# Variants of a minibinder against a plasmid stabilization protein

The target is a plasmid stabilization protein from Chloroflexota.

Target sequence: MAYRLEVSHAAHRQILRLPSQTQERVNRASARLADNPRPPGGKKLTAREGYRVRVGDYRILYKIDDGAKVVIIYRVMGRGDVYRA

Starting binder: MSAAEKIRAMIRRLRRLLRRLRRAARSGSIPKARLLRRVNRLIEVAEDLHGDADDDIDDEKKAGGGEVATFERFARQLLRLLRRYRRLRRRIRA

The two are predicted to dock like this:
Amino acid sequence: MAYRLEVSHAAHRQILRLPSQTQERVNRASARLADNPRPPGGKKLTAREGYRVRVGDYRILYKIDDGAKVVIIYRVMGRGDVYRA
Amino acid sequence: MSAAEKIRAMIRRLRRLLRRLRRAARSGSIPKARLLRRVNRLIEVAEDLHGDADDDIDDEKKAGGGEVATFERFARQLLRLLRRYRRLRRRIRA
Repeated sequence: MAYRLEVSHAAHRQILRLPSQTQERVNRASARLADNPRPPGGKKLTAREGYRVRVGDYRILYKIDDGAKVVIIYRVMGRGDVYRA
Repeated sequence: MSAAEKIRAMIRRLRRLLRRLRRAARSGSIPKARLLRRVNRLIEVAEDLHGDADDDIDDEKKAGGGEVATFERFARQLLRLLRRYRRLRRRIRA
């Protein structure tokens, strides 16, 4: 049975700022996480709770609640965004 | 600047900021809450940069490029920095 997908308010805003083609890719990748929260490309974060998965030049940051069967997308960011901060 | 040069510069900056924050924590010159906010932000930055380095490793391997070892070194350096920042955070919270 697939997990429920939740997208935080912050992640939703981040997605809306992306080009439309990228939004579609991120949305499809998010749906795939609901079907399989631990795909081969998913990596556990080192110093923070959660996981990341790569989508082209972007990453989806998410958490898994196995008890509630929920995947929570809480951040979407691009490669190099850290250089611009 | 190349990706390697950008990551190297950011690692140098993270090291400098760690030294400054350690001094501030010892001196008591900055309120704990403010110090924790700064440390938490830099942990986020270092984790994001580690993700960049990981992606660069994967891309370099696919391309058969000669910079795999460089990005692997950056990833190791960032993991060590993350441990140091987390240790500082624990000390401040104590």

All structures and binding changes here are computed predictions, not experimental observations.

1. Swapping the binder's leucine 82 to methionine makes for a better predicted binder. Both side chains reach from helix 3 to rest on target Thr46 and Ala47, so their own contacts hardly explain it. The gain may come from binder Glu47, which adds a hydrogen bond to the backbone of target Arg48. This variant becomes the parent.

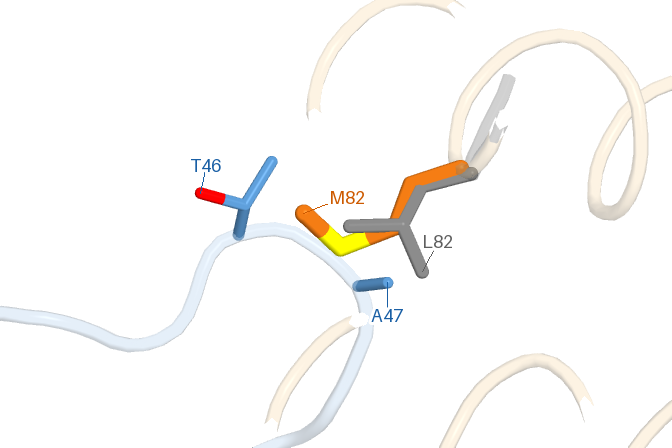
Binder leucine 82 (gray, old) to methionine (orange, new), with target Thr46 and Ala47 in blue. Throughout, dashed lines are the polar contacts of just the one model drawn; a bond that most other predictions lack is treated as absent in the text.

2. The variant with aspartate 48 to alanine, aspartate 54 to glutamate and aspartate 58 to tyrosine is predicted to be roughly affinity-neutral. On binder helix 2, Ala48 still touches target Val82 but gives up salt bridges to Arg48 and Arg75. Binder Glu54 holds target Lys43 but not Arg52, and binder Tyr58 finds no lasting partner. New contacts from binder Glu44, Val45 and Gly51 may compensate. The parent stays.

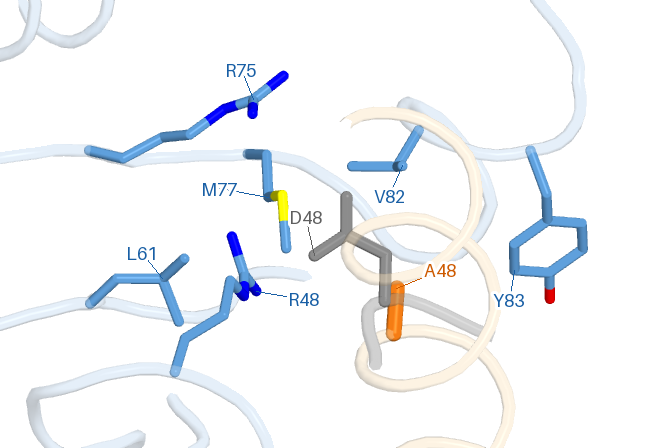
Aspartate 48 to alanine, with target Arg48, Arg75, Met77 and Val82.

3. Between the parent and a variant with glutamate 47 to asparagine, aspartate 48 to lysine and aspartate 55 to alanine, the better predicted binder is by far the parent. The old acids pair with target Arg48, Arg52, Arg54, Arg59 and Arg75. The variant docks differently, its Asn47 meeting target Lys63 and its Lys48 meeting target Glu6. Losing so much negative charge probably spoils the match to the original site.

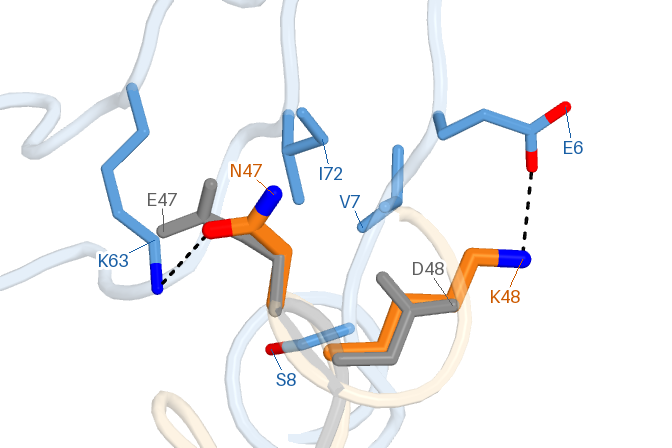
Glutamate 47 to asparagine and aspartate 48 to lysine, with the old binder overlaid on the new pose near target Glu6, Ser8, Lys63 and Ile72.

4. Aspartate 48 to tryptophan makes for a far worse binder in the model. The indole lies against target Arg59, Leu61, Met77 and Val82, but cannot replace the salt bridges to Arg48 and Arg75. Binder Asp52 also loses its hydrogen bond to target Gly80, suggesting that the bulk disturbs its neighbours.

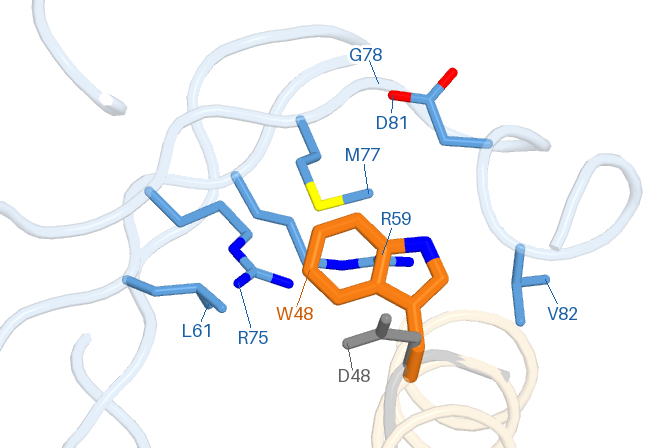
Aspartate 48 to tryptophan, with target Arg59, Leu61, Met77 and Val82.

5. The swap of lysine 6 to tyrosine is predicted to reduce affinity. This helix 1 position shifts from target Tyr83 to Val82, and binder Leu49 comes off Tyr83 too. The lysine's flexible hydrocarbon stem may fit beside that ring better than another ring does.

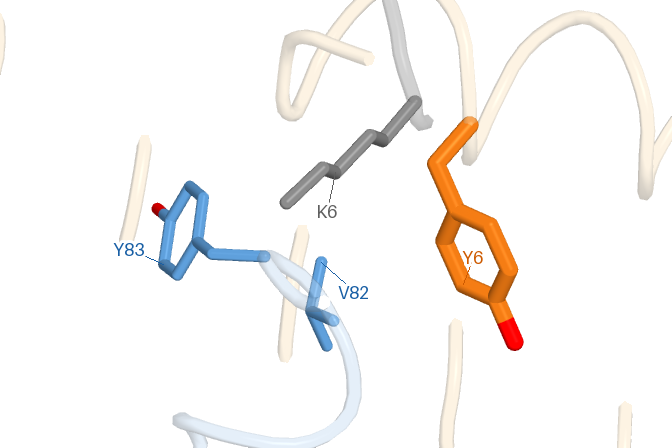
Lysine 6 to tyrosine, with target Val82 and Tyr83.

6. Of the parent and the glutamate 47 to glutamine variant, the variant is expected to bind better. The amide gives up a salt bridge to target Arg52, but hydrogen-bonds to Arg48 and still to the Ala47 backbone. Binder His50 now reaches target Thr46 and Ala47. Glutamine can both donate and accept hydrogen bonds, which may suit this loop. It is carried forward in the new parent.

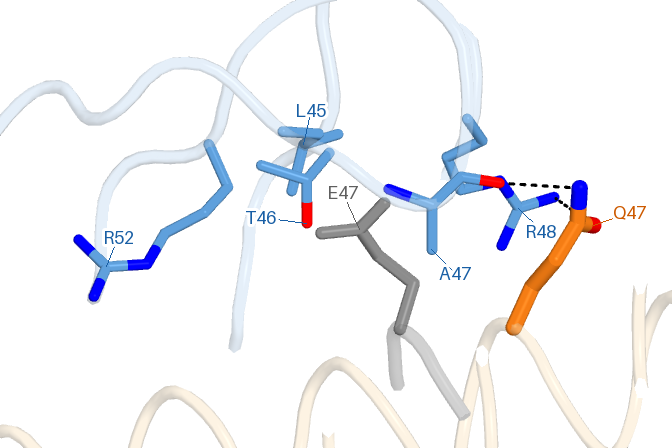
Glutamate 47 to glutamine, with target Thr46, Ala47, Arg48 and Arg52.

7. Together, histidine 50 to tyrosine, aspartate 59 to glutamine and methionine 82 to aspartate make for a far worse predicted binder. Binder Tyr50 preserves the hydrogen bond to target Thr46. Position 59, however, loses its salt bridges to target Arg54 and Arg79, and binder Asp82 only grazes target Ala47. Those losses are plausible causes, though neither is isolated.

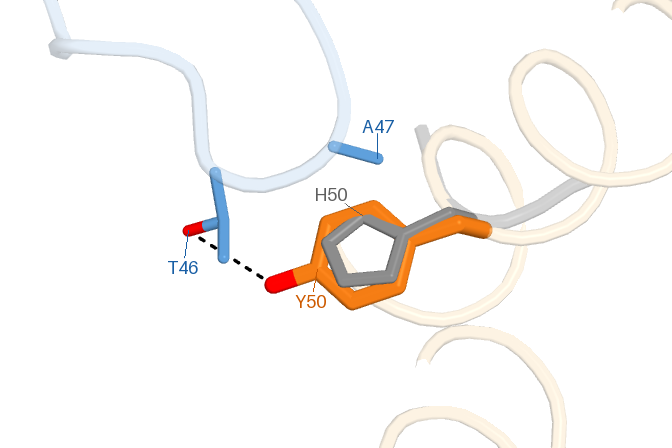
Histidine 50 to tyrosine, with target Thr46 and Ala47.

8. The variant combining glutamine 47 to phenylalanine, aspartate 48 to lysine and aspartate 52 to histidine is modelled as strongly affinity-reducing. Binder Phe47 trades hydrogen bonds to the target loop for packing that extends to Leu61 and Met77. The other swaps remove salt bridges to target Arg48, Arg59 and Arg75, and the lysine brings positive charge to a surface likely to repel it.

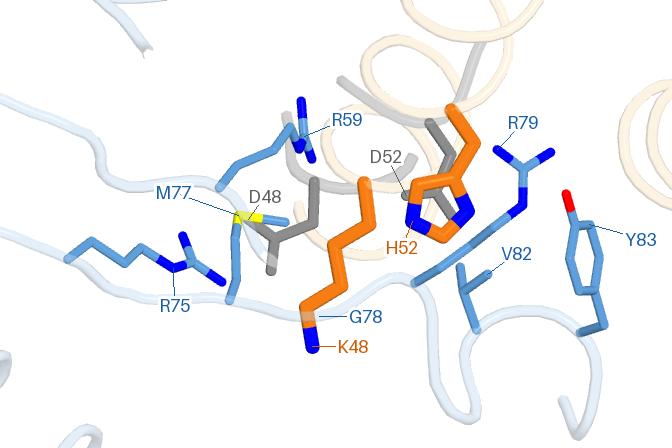
Aspartate 48 to lysine and aspartate 52 to histidine, with target Arg59, Arg75, Met77 and Arg79.

9. Between the parent and a variant with glutamine 47 to methionine, aspartate 48 to tyrosine and aspartate 52 to glutamine, the prediction favors the parent. Binder Met47 merely leans on target Arg48. Binder Tyr48 and Gln52 hydrogen-bond to the target backbone from Met77 to Arg79, apparently too little to repay the lost salt bridges and position 47 hydrogen bonds.

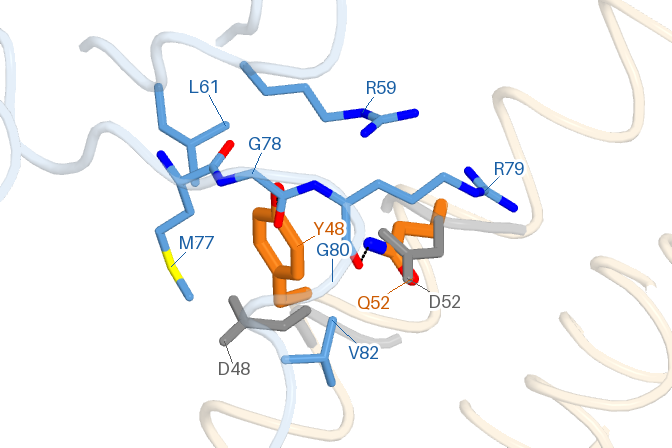
Aspartate 48 to tyrosine and aspartate 52 to glutamine, with target Met77, Gly78 and Arg79.

10. Lysine 6 to tyrosine, glycine 51 to aspartate and methionine 82 to phenylalanine give much weaker computed binding. Binder Tyr6 hydrogen-bonds to the backbone of target Tyr83, while binder Phe82 scarcely reaches target Ala47. The new Asp51 pairs with target Arg48 as binder Glu44 loses that partner, so the added acid may simply displace an existing one. The blame cannot be assigned to one swap.

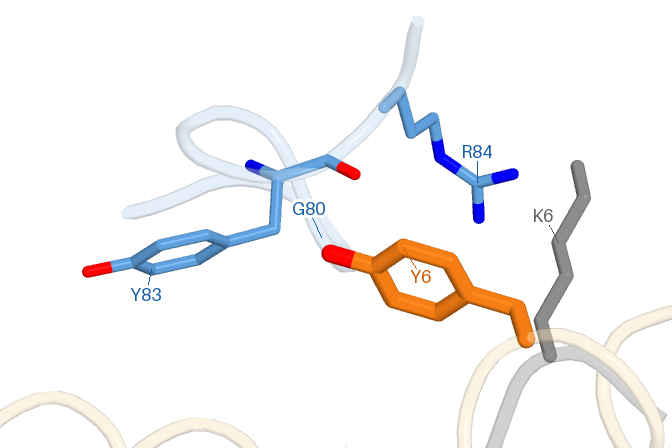
Lysine 6 to tyrosine, with target Gly80, Tyr83 and Arg84.

11. The combination of methionine 10 to valine, valine 45 to tryptophan and aspartate 59 to glutamine is predicted to lower affinity. Binder Val10 still touches target Tyr83, and binder Trp45 adds contact with target Ala85 and a hydrogen bond to the Val82 backbone. The clearest loss is again the pairing of position 59 with target Arg54 and Arg79, though the other swaps may contribute.

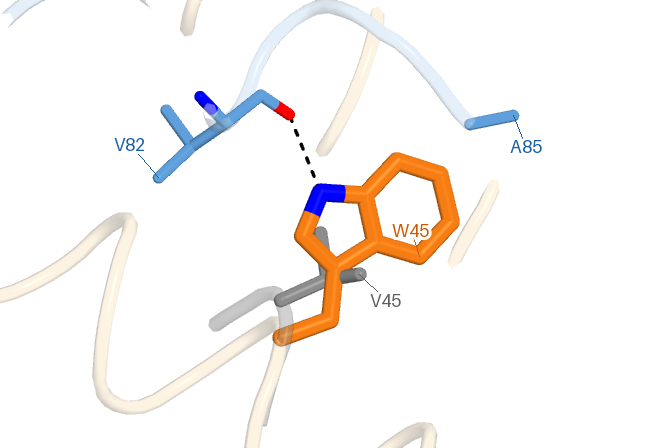
Valine 45 to tryptophan, with target Val82 and Ala85.

12. Of the parent and a variant with glutamate 44 to asparagine, glycine 51 to tyrosine and aspartate 55 to glutamate, the parent is expected to bind far better. Its Glu44 pairs with target Arg48 and Arg75, and its Asp55 with target Arg52, Arg54 and Arg59. The variant cannot be placed reliably on the target, so there are no new contacts to interpret.

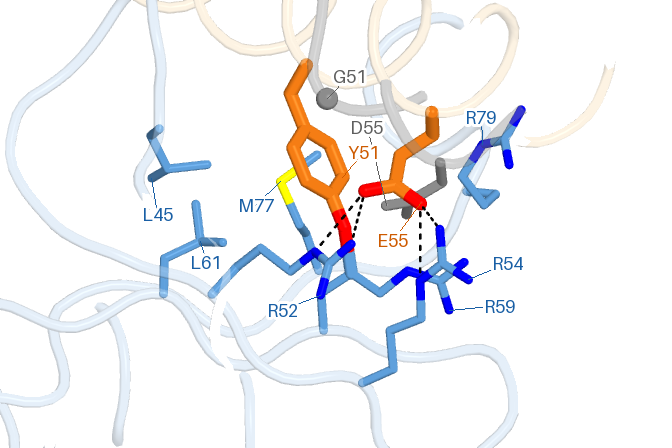
Aspartate 55 to glutamate and glycine 51 to tyrosine, with target Arg52, Arg54 and Arg59.

13. Aspartate 54 to serine leaves predicted binding about unchanged. Hydrogen bonds to target Lys43 replace the salt bridge with it, so a small polar group seems sufficient here. The parent keeps its aspartate.

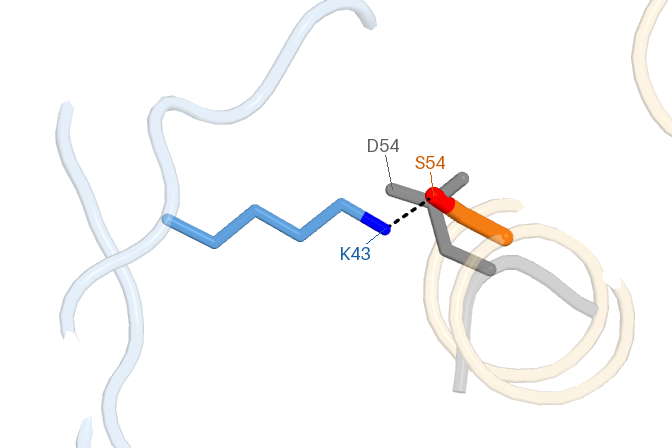
Aspartate 54 to serine, with target Lys43.

14. The aspartate 48 to asparagine variant is modelled as affinity-reducing. The amide hydrogen-bonds to target Arg48 and touches Met77, but the salt bridges to Arg48 and Arg75 and the contact with Val82 disappear. With the shape nearly conserved, charge looks useful here, although the earlier alanine variant suggests its loss can be tolerated in some settings.

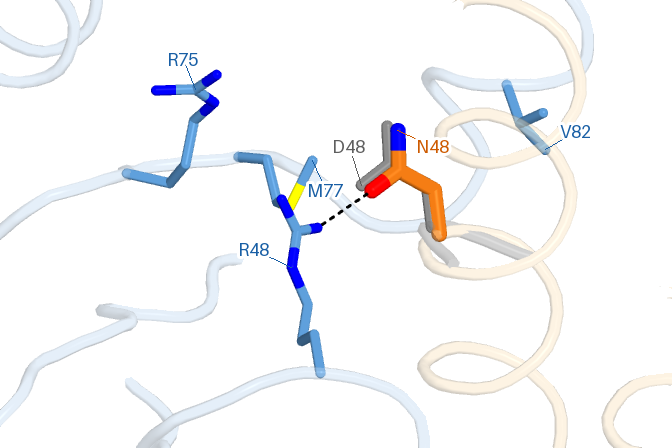
Aspartate 48 to asparagine, with target Arg48, Arg75, Met77 and Val82.

15. Between the parent and the aspartate 48 to tyrosine variant, the parent is much the better predicted binder. The ring contacts target Leu61, Met77 and Val82 and hydrogen-bonds to Arg75. As with tryptophan, broader packing seems a poor exchange for a compact acid beside the arginines.

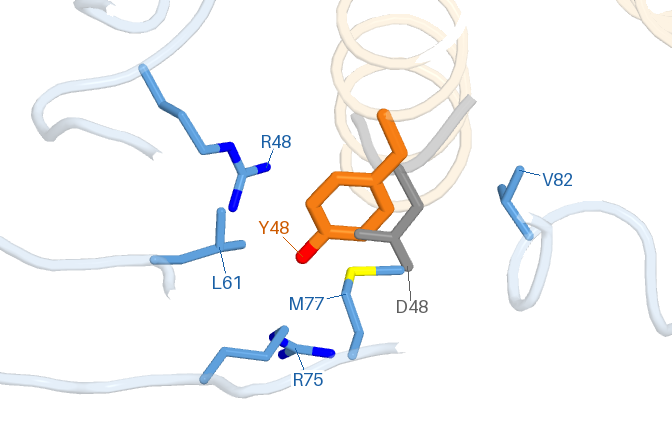
Aspartate 48 to tyrosine, with target Arg48, Leu61, Arg75 and Met77.

16. Aspartate 56 to alanine, aspartate 58 to glutamate and methionine 82 to leucine make for a better predicted binder. Binder Ala56 lets go of target Arg79, and the restored Leu82 stays on target Ala47. The longer acid at 58 keeps target Arg52 and exchanges Lys43 for Arg54, while binder Ile7 gains contact with target Tyr83. The extra reach may help, but no swap is isolated. All three pass into the new parent.

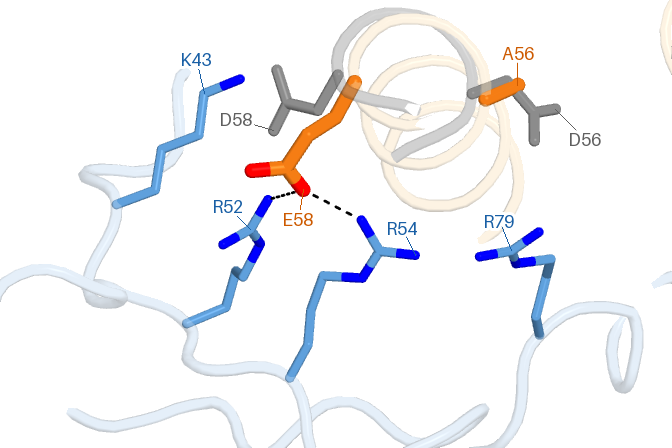
Aspartate 58 to glutamate and aspartate 56 to alanine, with target Lys43, Arg52, Arg54 and Arg79.

17. The variant with lysine 6 to methionine, isoleucine 7 to leucine and leucine 82 to tryptophan has sharply reduced computed affinity. Binder Met6 stays on target Tyr83, but binder Leu7 slips off it. The new Trp82 hydrogen-bonds to the backbone of target Ala47, while binder Glu44 loses its salt bridge to target Arg48. The swaps may together unsettle the seating of helix 2.

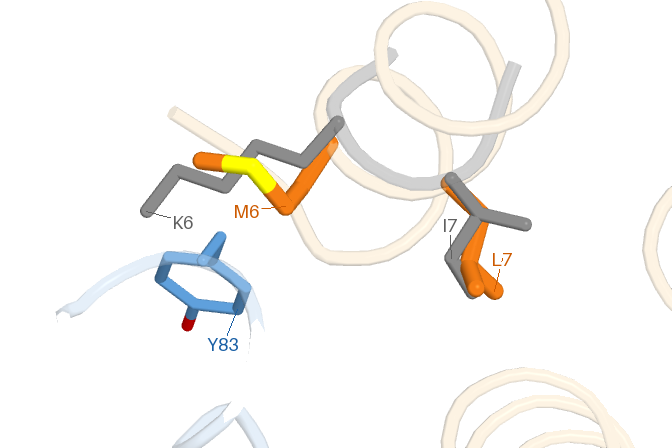
Lysine 6 to methionine and isoleucine 7 to leucine, with target Tyr83.

18. Of the parent and the valine 45 to threonine variant, neither is predicted to bind appreciably better. The similarly shaped but more polar threonine only brushes target Val82, while binder His50 regains its hydrogen bond to target Thr46, perhaps balancing the loss. The parent is retained.

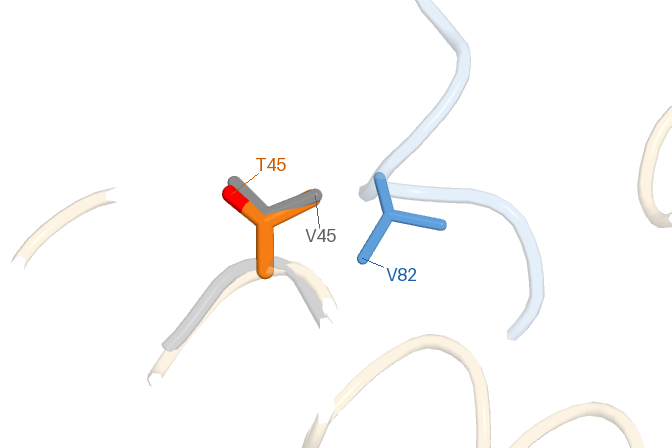
Valine 45 to threonine, with target Val82.

The best design is variant 16, which has a confidently modelled interface and is predicted to bind far better than the start. Its net changes are glutamate 47 to glutamine, aspartate 56 to alanine and aspartate 58 to glutamate.

Final binder: MSAAEKIRAMIRRLRRLLRRLRRAARSGSIPKARLLRRVNRLIEVAQDLHGDADDAIEDEKKAGGGEVATFERFARQLLRLLRRYRRLRRRIRA

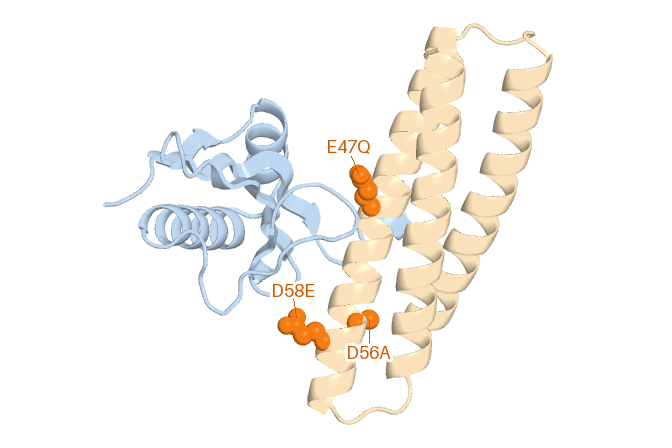
The final complex, with the target pale blue, the binder pale orange and side chains that differ from the start as orange spheres.

The predictions favor an acidic helix 2 laid across the target's arginines. Binder Glu44 and Asp48 meet target Arg48 and Arg75, while binder Asp52, Asp55, Glu58 and Asp59 cover target Arg52, Arg54, Arg59 and Arg79. The evidence is most direct at position 48, where aspartate outperforms asparagine and, by a wide margin, tyrosine and tryptophan. Not every acid is needed: position 47 prefers glutamine against the target loop, 54 accepts serine, and 56 is alanine in the best design.

Around those charges, the predictions favor modest nonpolar packing: binder Lys6, Ile7, Met10 and Leu49 on target Tyr83, binder Val45 on target Val82, and leucine or methionine at binder position 82 on target Ala47. They argue against aromatic rings at binder position 48 and tyrosine at 6. On the weaker evidence of combined swaps, they also disfavor lysine at 48, glutamine at 59, and acidic or aromatic side chains at 82.